The starting design is a nanobody (VHH) directed at the divalent-cation tolerance protein CutA from Candidatus Pantoea edessiphila.

Target sequence: MSVIIVISTIPKQQADRIAKKLLESRLAACITLIPGVISYYFWDNKLQKTNEFQMLIKSDQINQERLLNLLREIHPYELPELLVIPIQYADEKYNVWLKECLTKIK

Starting design: QVQLVESGGGLVQPGGRLRLSCAASGFKSKPYLDQWYRQSPGTERELVAAIGHSGSYTDYGDSVKGRFTISRDNAKTTVYLEMNSLKPEDTATYYCSAITQRKEYWGRGTQVTVSS

The two are predicted to dock like this:
Amino acid sequence: MSVIIVISTIPKQQADRIAKKLLESRLAACITLIPGVISYYFWDNKLQKTNEFQMLIKSDQINQERLLNLLREIHPYELPELLVIPIQYADEKYNVWLKECLTKIK
Amino acid sequence: QVQLVESGGGLVQPGGRLRLSCAASGFKSKPYLDQWYRQSPGTERELVAAIGHSGSYTDYGDSVKGRFTISRDNAKTTVYLEMNSLKPEDTATYYCSAITQRKEYWGRGTQVTVSS
């Protein structure tokens, strides 16, 4: 079964709360927060520089759509970064643990 | 130019009610997420309530669930916090916050004191 990582930037003030909500939903097995991230982008033809956190959300393909729907609902940004990276290989013991953390579908 | 202004704070007895308002001005687009936070001296700022753009998403801190209600009037660009069954531990400075275009904006805060 395919492991995925959803990557999404998030403001510092909401990072901990959102990570906990994602974990409690059992739609993600682990959320890694990387602080001190700086994003550069154009918005309204103006260069923007934003300090934020990077989330790495570990889940699987079965829970992907429900996880993305939850993120769209609770994410503080209007246009959030929501990118899914399929994982080529997950070590067997890690994959077992991950599935035990996630919502079980029979 | 961008401003969030809280109002409605004050002194109230335990068991009382207050309604806080947060008026937003100077935004080019309506905020996507509106929130209330509070902070007591010597503590970290904690979430009280949040409401999403559509109004269908709301979230509350555990200590205020069932007693506080967040709402928004988009026509007036005002966010409200209805505070019922107030307790001394609700005493804090209350801040409204809004996020638009990946930027956070904060008000100056309004004091709520719950005391006999």
């Amino acid at each position: 079964m395919s492991v995925i990582i959803v990557i999404s930037t998030i403001p510092k003030q909401q990072a901990d709360r959102i990570a906990k909500k994602l974990l409690e939903s059992r739609l993600a097995a682990c959320i890694t927060l990387i602080p001190g991230v700086i994003s550069y982008y154009f918005w309204d033809n103006k260069l923007q520089k934003t300090n934020e956190f990077q989330m790495l959300i570990k889940s699987d393909q079965i829970n992907q759509e429900r996880l993305l729907n939850l993120l769209r609902e609770i994410h503080p940004y209007e246009l959030p970064e929501l990118l899914v990276i399929p994982i080529q290989y997950a070590d067997e013991k890690y994959n077992v643990w991950l599935k035990e953390c996630l919502t079980k579908i029979k | 130019q961008v401003q969030l202004v809280e109002s409605g704070g004050g002194l109230v007895q335990p068991g009382g009610r207050l309604r806080l308002s947060c008026a937003a001005s100077g935004f080019k687009s309506k905020p996507y997420l509106d929130q209330w936070y509070r902070q007591s001296p010597g503590t970290e700022r904690e979430l009280v309530a949040a409401i999403g753009h559509s109004g269908s998403y709301t979230d509350y801190g555990d200590s205020v669930k069932g007693r506080f209600t967040i709402s928004r009037d988009n026509a007036k660009t005002t966010v409200y916090l209805e505070m019922n069954s107030l307790k001394p531990e609700d005493t804090a400075t209350y801040y409204c916050s809004a996020i638009t275009q990946r930027k956070e904006y904060w008000g100056r805060g309004t004091q709520v004191t719950v005391s006999s």

All structures and effects on binding described here are computed predictions, not measurements. Residues are numbered sequentially along each chain, without an antibody scheme.

CDR3 anchors the binder through R102, which lies against target Y41 and Y77, hydrogen-bonds to T9 and forms a salt bridge with E52. Binder Y32, L33 and I99 cover the target loop from P76 to E78. Along the target's helical surface, binder Q35 and Y37 hydrogen-bond to Q14, and binder D59 pairs with R17 and K21. Each step makes one or more swaps in the template, the best binder so far.

## Step 1: K28E, T100Y, G101 in place of Q101

K28E in CDR1, with T100Y and Q101G in CDR3, is predicted to boost binding, and this design becomes the template. T100 has no steady partner, whereas Y100 rests on target W43 and hydrogen-bonds to D44. Glycine gives up most of Q101's packing against W43. K28E trades one like-charge neighbour on the target, K46, for another, D44, and binder Y57 loses its hydrogen bond to target R17. The tyrosine is a plausible source of the gain, though the swaps are not separated here.

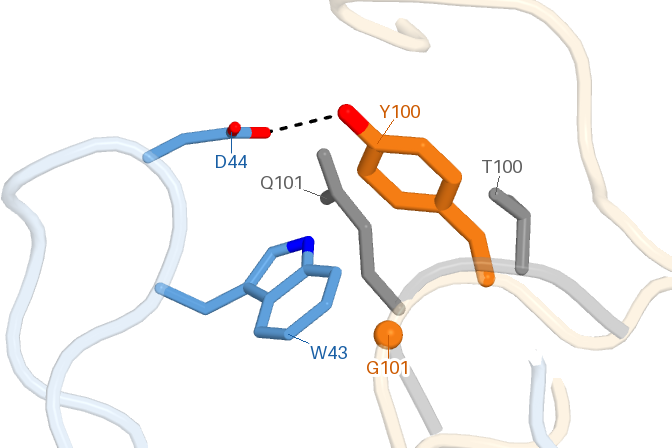
Q101G and T100Y beside target W43 and D44, with old side chains gray, new ones orange and target residues blue. The close-ups each come from a single predicted structure, whose polar contacts are dashed; the text goes by what most predictions agree on, which may be fewer bonds.

## Step 2: L33G, Y57T, G101A, R102G

Combining L33G in CDR1, Y57T in CDR2, and G101A and R102G in CDR3 is predicted to diminish binding, so the template stays. Without the arginine, the polar links to target T9, S39 and E52 and most of the tyrosine packing disappear. New contacts form: binder T57 meets target E73 and I74, binder A101 meets W43, and the backbone of binder G33 bonds to Q14. These apparently fail to cover the loss.

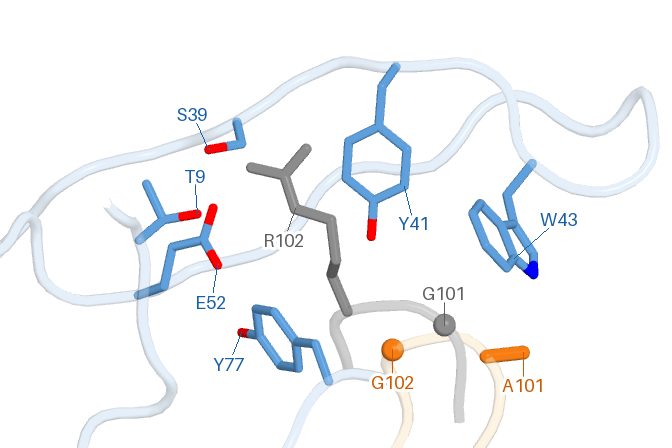
R102G and G101A with target T9, S39, Y41, W43, E52 and Y77.

## Step 3: I99E, R102L, E104A

The CDR3 swaps I99E, R102L and E104A come out far behind in the prediction and are dropped. The variant cannot be placed reliably on the target, so only the old contacts can be read. In the template, I99 lies against target P76 and Y77, E104 against P11, and R102 holds its polar network. Any of these losses could contribute.

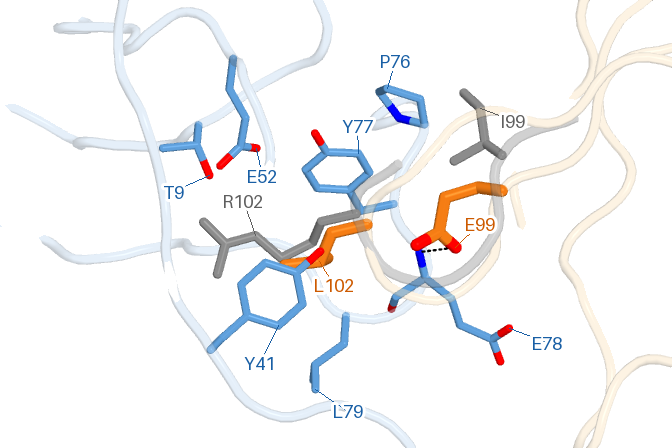
R102L and I99E with target T9, Y41, E52 and the stretch from P76 to L79.

## Step 4: E104R

Reversing a CDR3 charge with E104R leaves predicted binding about level, and the template keeps E104. The glutamate rests on target P11, while the arginine only grazes Q14 and P76. Binder S56 gains hydrogen bonds to target E73, but binder Q35 and W106 lose their contacts with Q14 and Q13. The gains and losses may cancel.

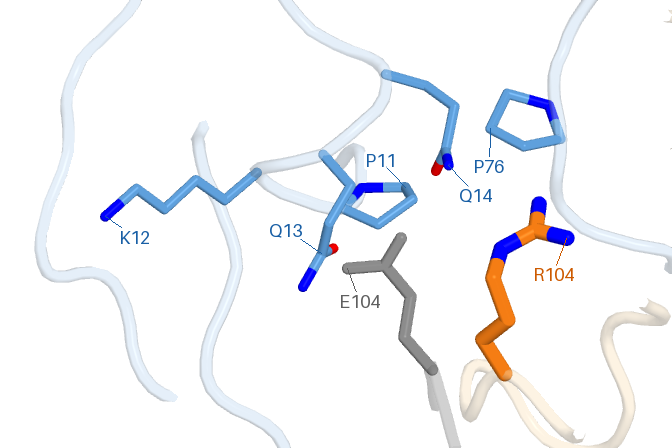
E104R near target P11, K12, Q13, Q14 and P76.

## Step 5: R102L

On its own, R102L is predicted to destabilize the complex severely and is not kept. No dependable binding geometry emerges. Leucine is hydrophobic enough to sit against target Y41 and Y77, but its side chain cannot hydrogen-bond to T9 and S39 or pair with E52. The site therefore seems to need arginine's reach and charged tip. This swap alone could account for the outcome of step 3.

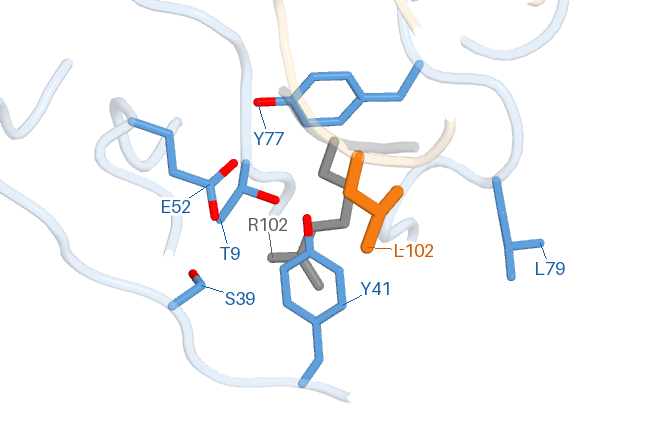
R102L among target T9, S39, Y41, E52, Y77 and L79.

## Step 6: G52K

G52K in CDR2 is predicted to boost binding greatly and enters the template. Glycine makes no lasting contact, whereas lysine reaches the backbone of target R72, E73 and H75, where a helix ends. Carbonyl oxygens at a helix's C-terminal end lack their usual hydrogen-bond partners, so capping by a positively charged donor probably explains the gain. Binder Y60 also picks up a backbone hydrogen bond to target R17.

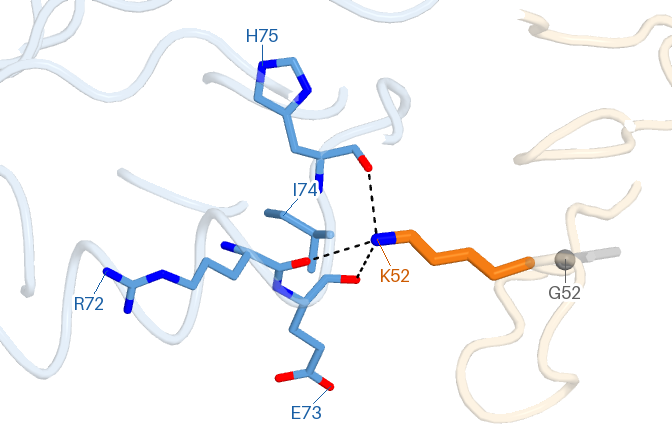
G52K with target R72, E73, I74 and H75.

## Step 7: Y100K

With Y100K in CDR3, the design comes out behind in the prediction, and tyrosine stays. The hydrogen bond to target D44 is lost, and lysine finds no stable partner despite that nearby acid. A complementary charge on a flexible chain appears to be worth less here than a hydroxyl held in place by a ring.

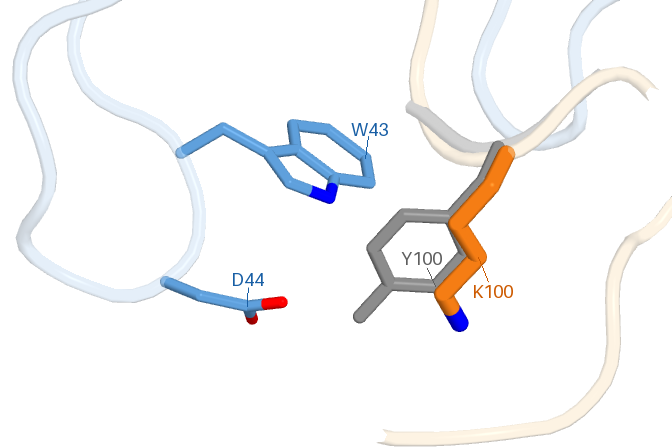
Y100K beside target W43 and D44.

## Step 8: Y57H, Y100L, G101S

Y57H in CDR2, together with Y100L and G101S in CDR3, is predicted to diminish binding sharply, and none is carried forward. Binder position 57 shifts from hydrophobic target I74 to E73, leucine cannot keep the bond to target D44, and binder I99 comes off P76. Binder S101 does gain packing against target W43 and a backbone hydrogen bond to Y41. The losses seem to dominate, but cannot be assigned to one swap.

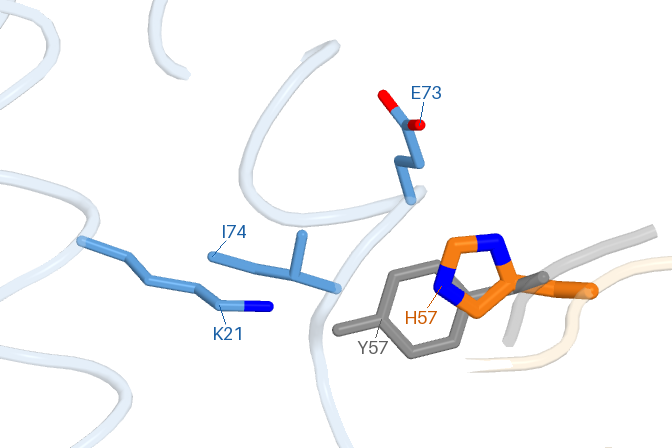
Y57H with target K21, E73 and I74.

## Step 9: E104T

E104T in CDR3 is predicted to stabilize the complex, giving a new template. Glutamate lies against target P11 and Q13 and bonds to the Q13 backbone, while the smaller threonine only brushes them. Binder Y37 also loses its hydrogen bond to target Q14. The contacts do not explain the improvement, and removing the negative charge is not a sufficient explanation either, since E104R made no clear difference on an earlier template.

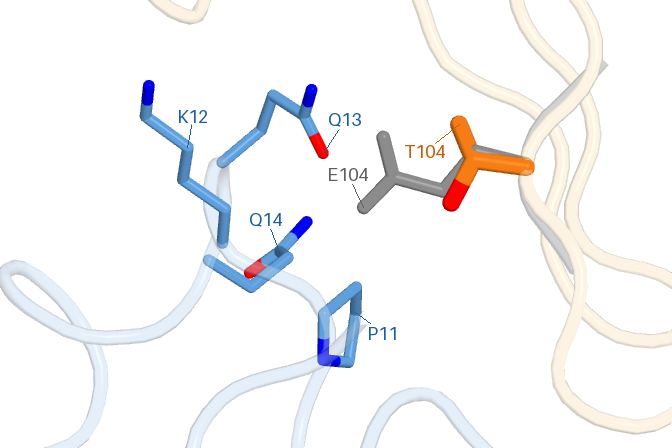
E104T beside target P11, K12, Q13 and Q14.

## Step 10: I99G, Y100D, R102W

Rewriting CDR3 with I99G, Y100D and R102W puts the design far behind in the prediction, leaving the template unchanged. There is no trustworthy pose, so any explanation rests on chemistry. Glycine removes the side chain that covers target P76 and Y77, aspartate would bring a like charge toward D44, and bulky tryptophan cannot form the salt bridge with E52.

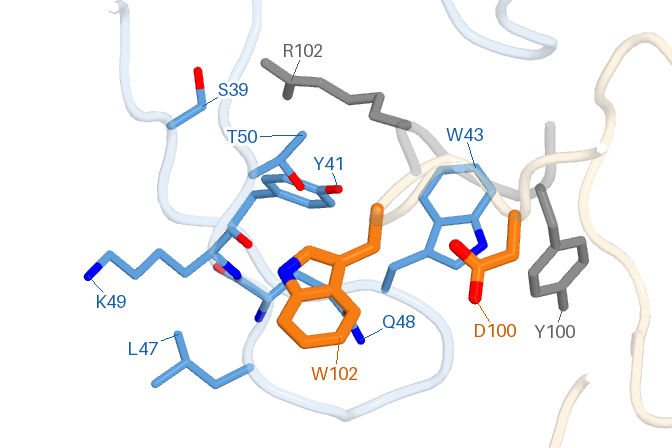
R102W and Y100D laid onto the template's pose, with target S39, Y41, W43 and L47 to T50.

## Step 11: Y32R, I99L, Y100W, R102L

Y32R in CDR1, plus I99L, Y100W and R102L in CDR3, is predicted to destabilize the complex strongly and is discarded. Binder L99 preserves the packing against target P76 and Y77, and binder L102 still touches Y41 and Y77, but the arginine's polar links are gone. Binder W100 leans on target W43 and D44 without the hydrogen bond, and R32 largely leaves the target loop that Y32 covers. Given step 5, R102L is a likely contributor.

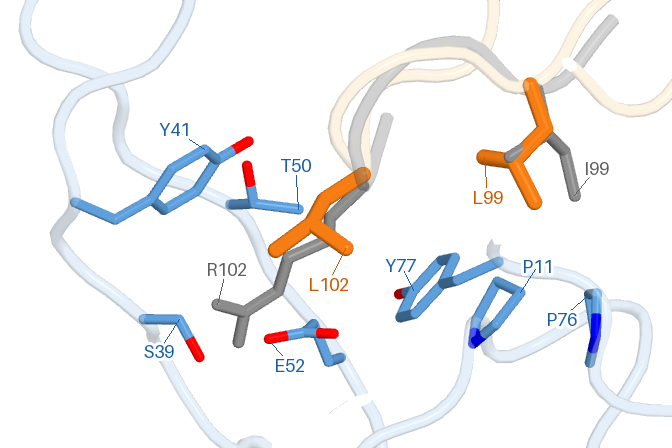
R102L and I99L with target P11, S39, Y41, T50, E52, P76 and Y77.

## Step 12: Y32S, Y100L, G101S

The variant carrying Y32S, Y100L and G101S comes out behind in the prediction, so the template holds. Binder S32 still touches target Y77 and E78, but replaces ring packing against P76 with a hydrogen bond to its backbone. Binder S101 bonds to target Y41 and W43, while L100 again loses the link to target D44. The added hydrogen bonds apparently do not make up for the lost tyrosines.

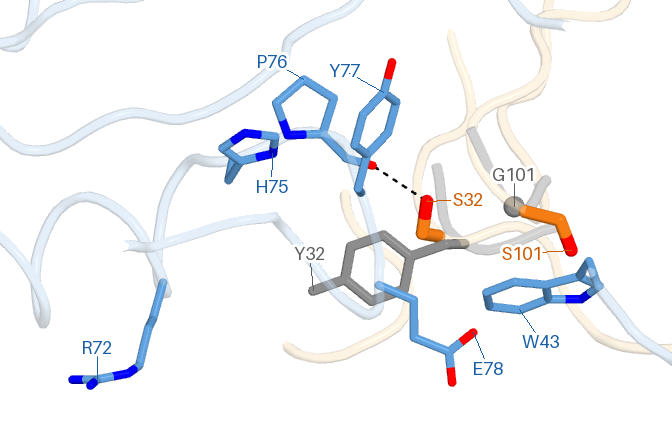
Y32S and G101S with target W43, R72 and H75 to E78.

## Step 13: Y32F, Y57R, Y100H, R102K

Spanning all the CDRs, Y32F, Y57R, Y100H and R102K are predicted to diminish binding heavily, and the set is not adopted. Binder F32 keeps the tyrosine's contacts. Binder K102 retains much of the arginine's network, including target E52, but misses S39. Binder R57 leaves target I74 to pair with E73 and sits near the like-charged K21, while H100 only skims target W43 and D44. Several losses may add up, so the cost of lysine alone is unknown.

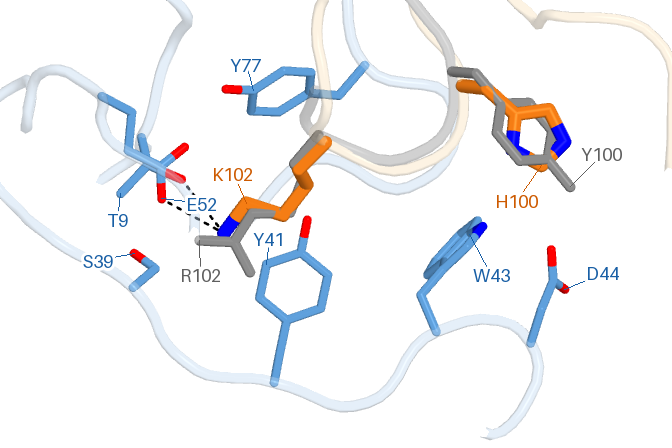
R102K and Y100H with target T9, S39, Y41, W43, D44, E52 and Y77.

## Step 14: Y32F, L33Y, H53R, K103Q

Y32F and L33Y in CDR1, H53R in CDR2 and K103Q in CDR3 come out ahead in the prediction, and all join the template. Both CDR1 rings keep the existing packing on the target loop. Where H53 hardly reaches target E78, the longer, charged R53 forms a salt bridge. Binder Q103 keeps a hydrogen bond to target Q48 and adds others to T50 and the K49 backbone. Binder E28 now pairs with target K46, and Y37 regains target Q14. The new polar contacts plausibly help, though no swap is tested alone.

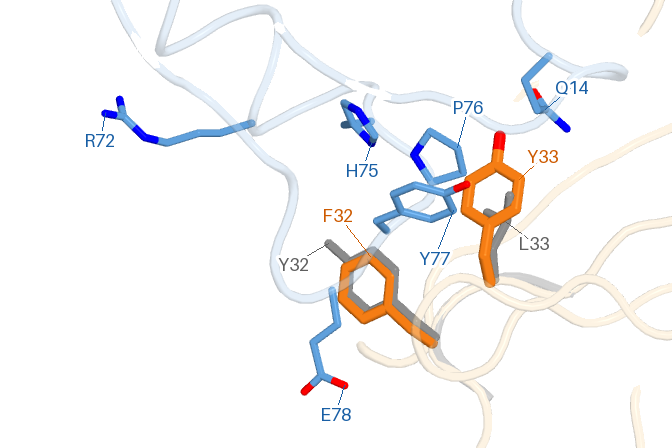
Y32F and L33Y with target Q14, R72 and H75 to E78.

## Step 15: E28T, K30I, D34S

Predicted binding is essentially unchanged by the CDR1 swaps E28T, K30I and D34S, and the template is retained. Threonine gives up the salt bridge to target K46 and makes only glancing contact with D44. Binder positions 30 and 34 have no consistent partner before or after. This suggests that the salt bridge contributes little.

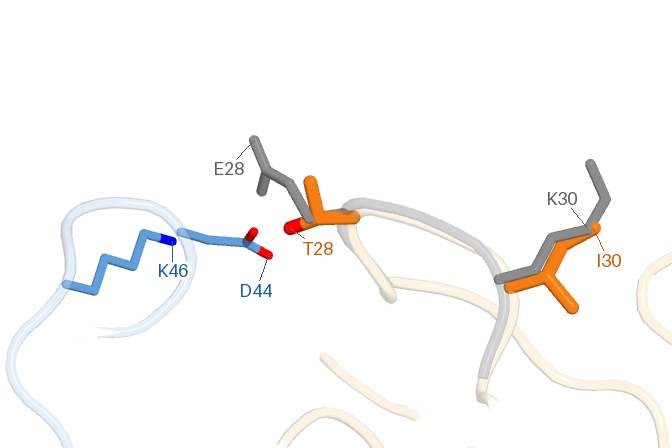
E28T and K30I near target D44 and K46.

## Step 16: E28T, D34S, S54D

E28T and D34S, now with S54D in CDR2, come out about even in the prediction and are not taken up. Binder T28 rests against target D44 in place of the K46 salt bridge, while binder positions 34 and 54 still make no steady contact. Position 28 again looks tolerant.

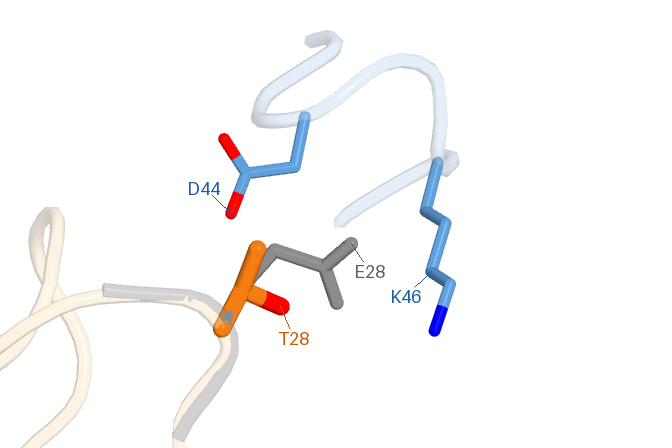
E28T beside target D44 and K46.

## The resulting design

The best design overall is the template from step 14, which comes out far ahead of the start in the prediction and has a confidently modelled interface. It carries K28E, Y32F, L33Y, G52K, H53R, T100Y, Q101G, K103Q and E104T.

Final sequence: QVQLVESGGGLVQPGGRLRLSCAASGFESKPFYDQWYRQSPGTERELVAAIKRSGSYTDYGDSVKGRFTISRDNAKTTVYLEMNSLKPEDTATYYCSAIYGRQTYWGRGTQVTVSS

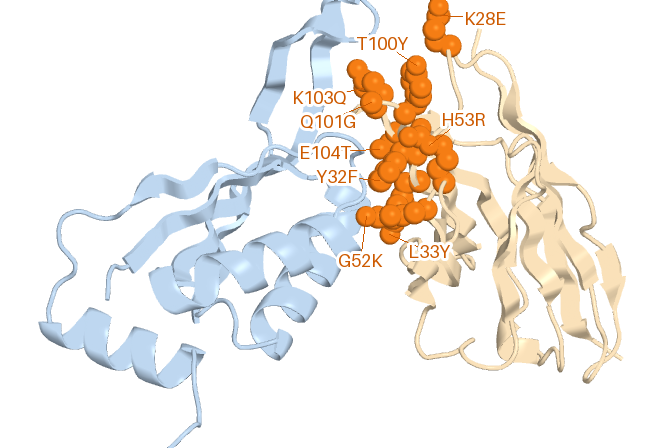
The whole final complex, with the target pale blue, the binder pale orange and side chains that differ from the start as orange spheres.

## What the target wants

Single swaps give the firmest evidence. The predictions favor arginine at binder position 102, reaching past target Y41 and Y77 to T9, S39 and E52, and lysine at 52 to cap the target backbone around R72 to H75. They also prefer tyrosine at 100, bonded to target D44, and threonine at 104, for reasons that remain unclear.

With less certainty, they favor covering the target's P76 to E78 loop with an aromatic ring at binder position 32 and hydrophobic or aromatic side chains at 33 and 99. The best design also sets binder Y57 against target I74, R53 against target E78, and Q103 along the target strand from Q48 to T50. Binder Q35, Y37 and D59 engage the target's helical surface but remain untested.

Binder positions 28, 30, 34 and 54 appear tolerant. The predictions argue against removing the charge at 102 or replacing the tyrosine at 100, even when the variant gains contacts elsewhere.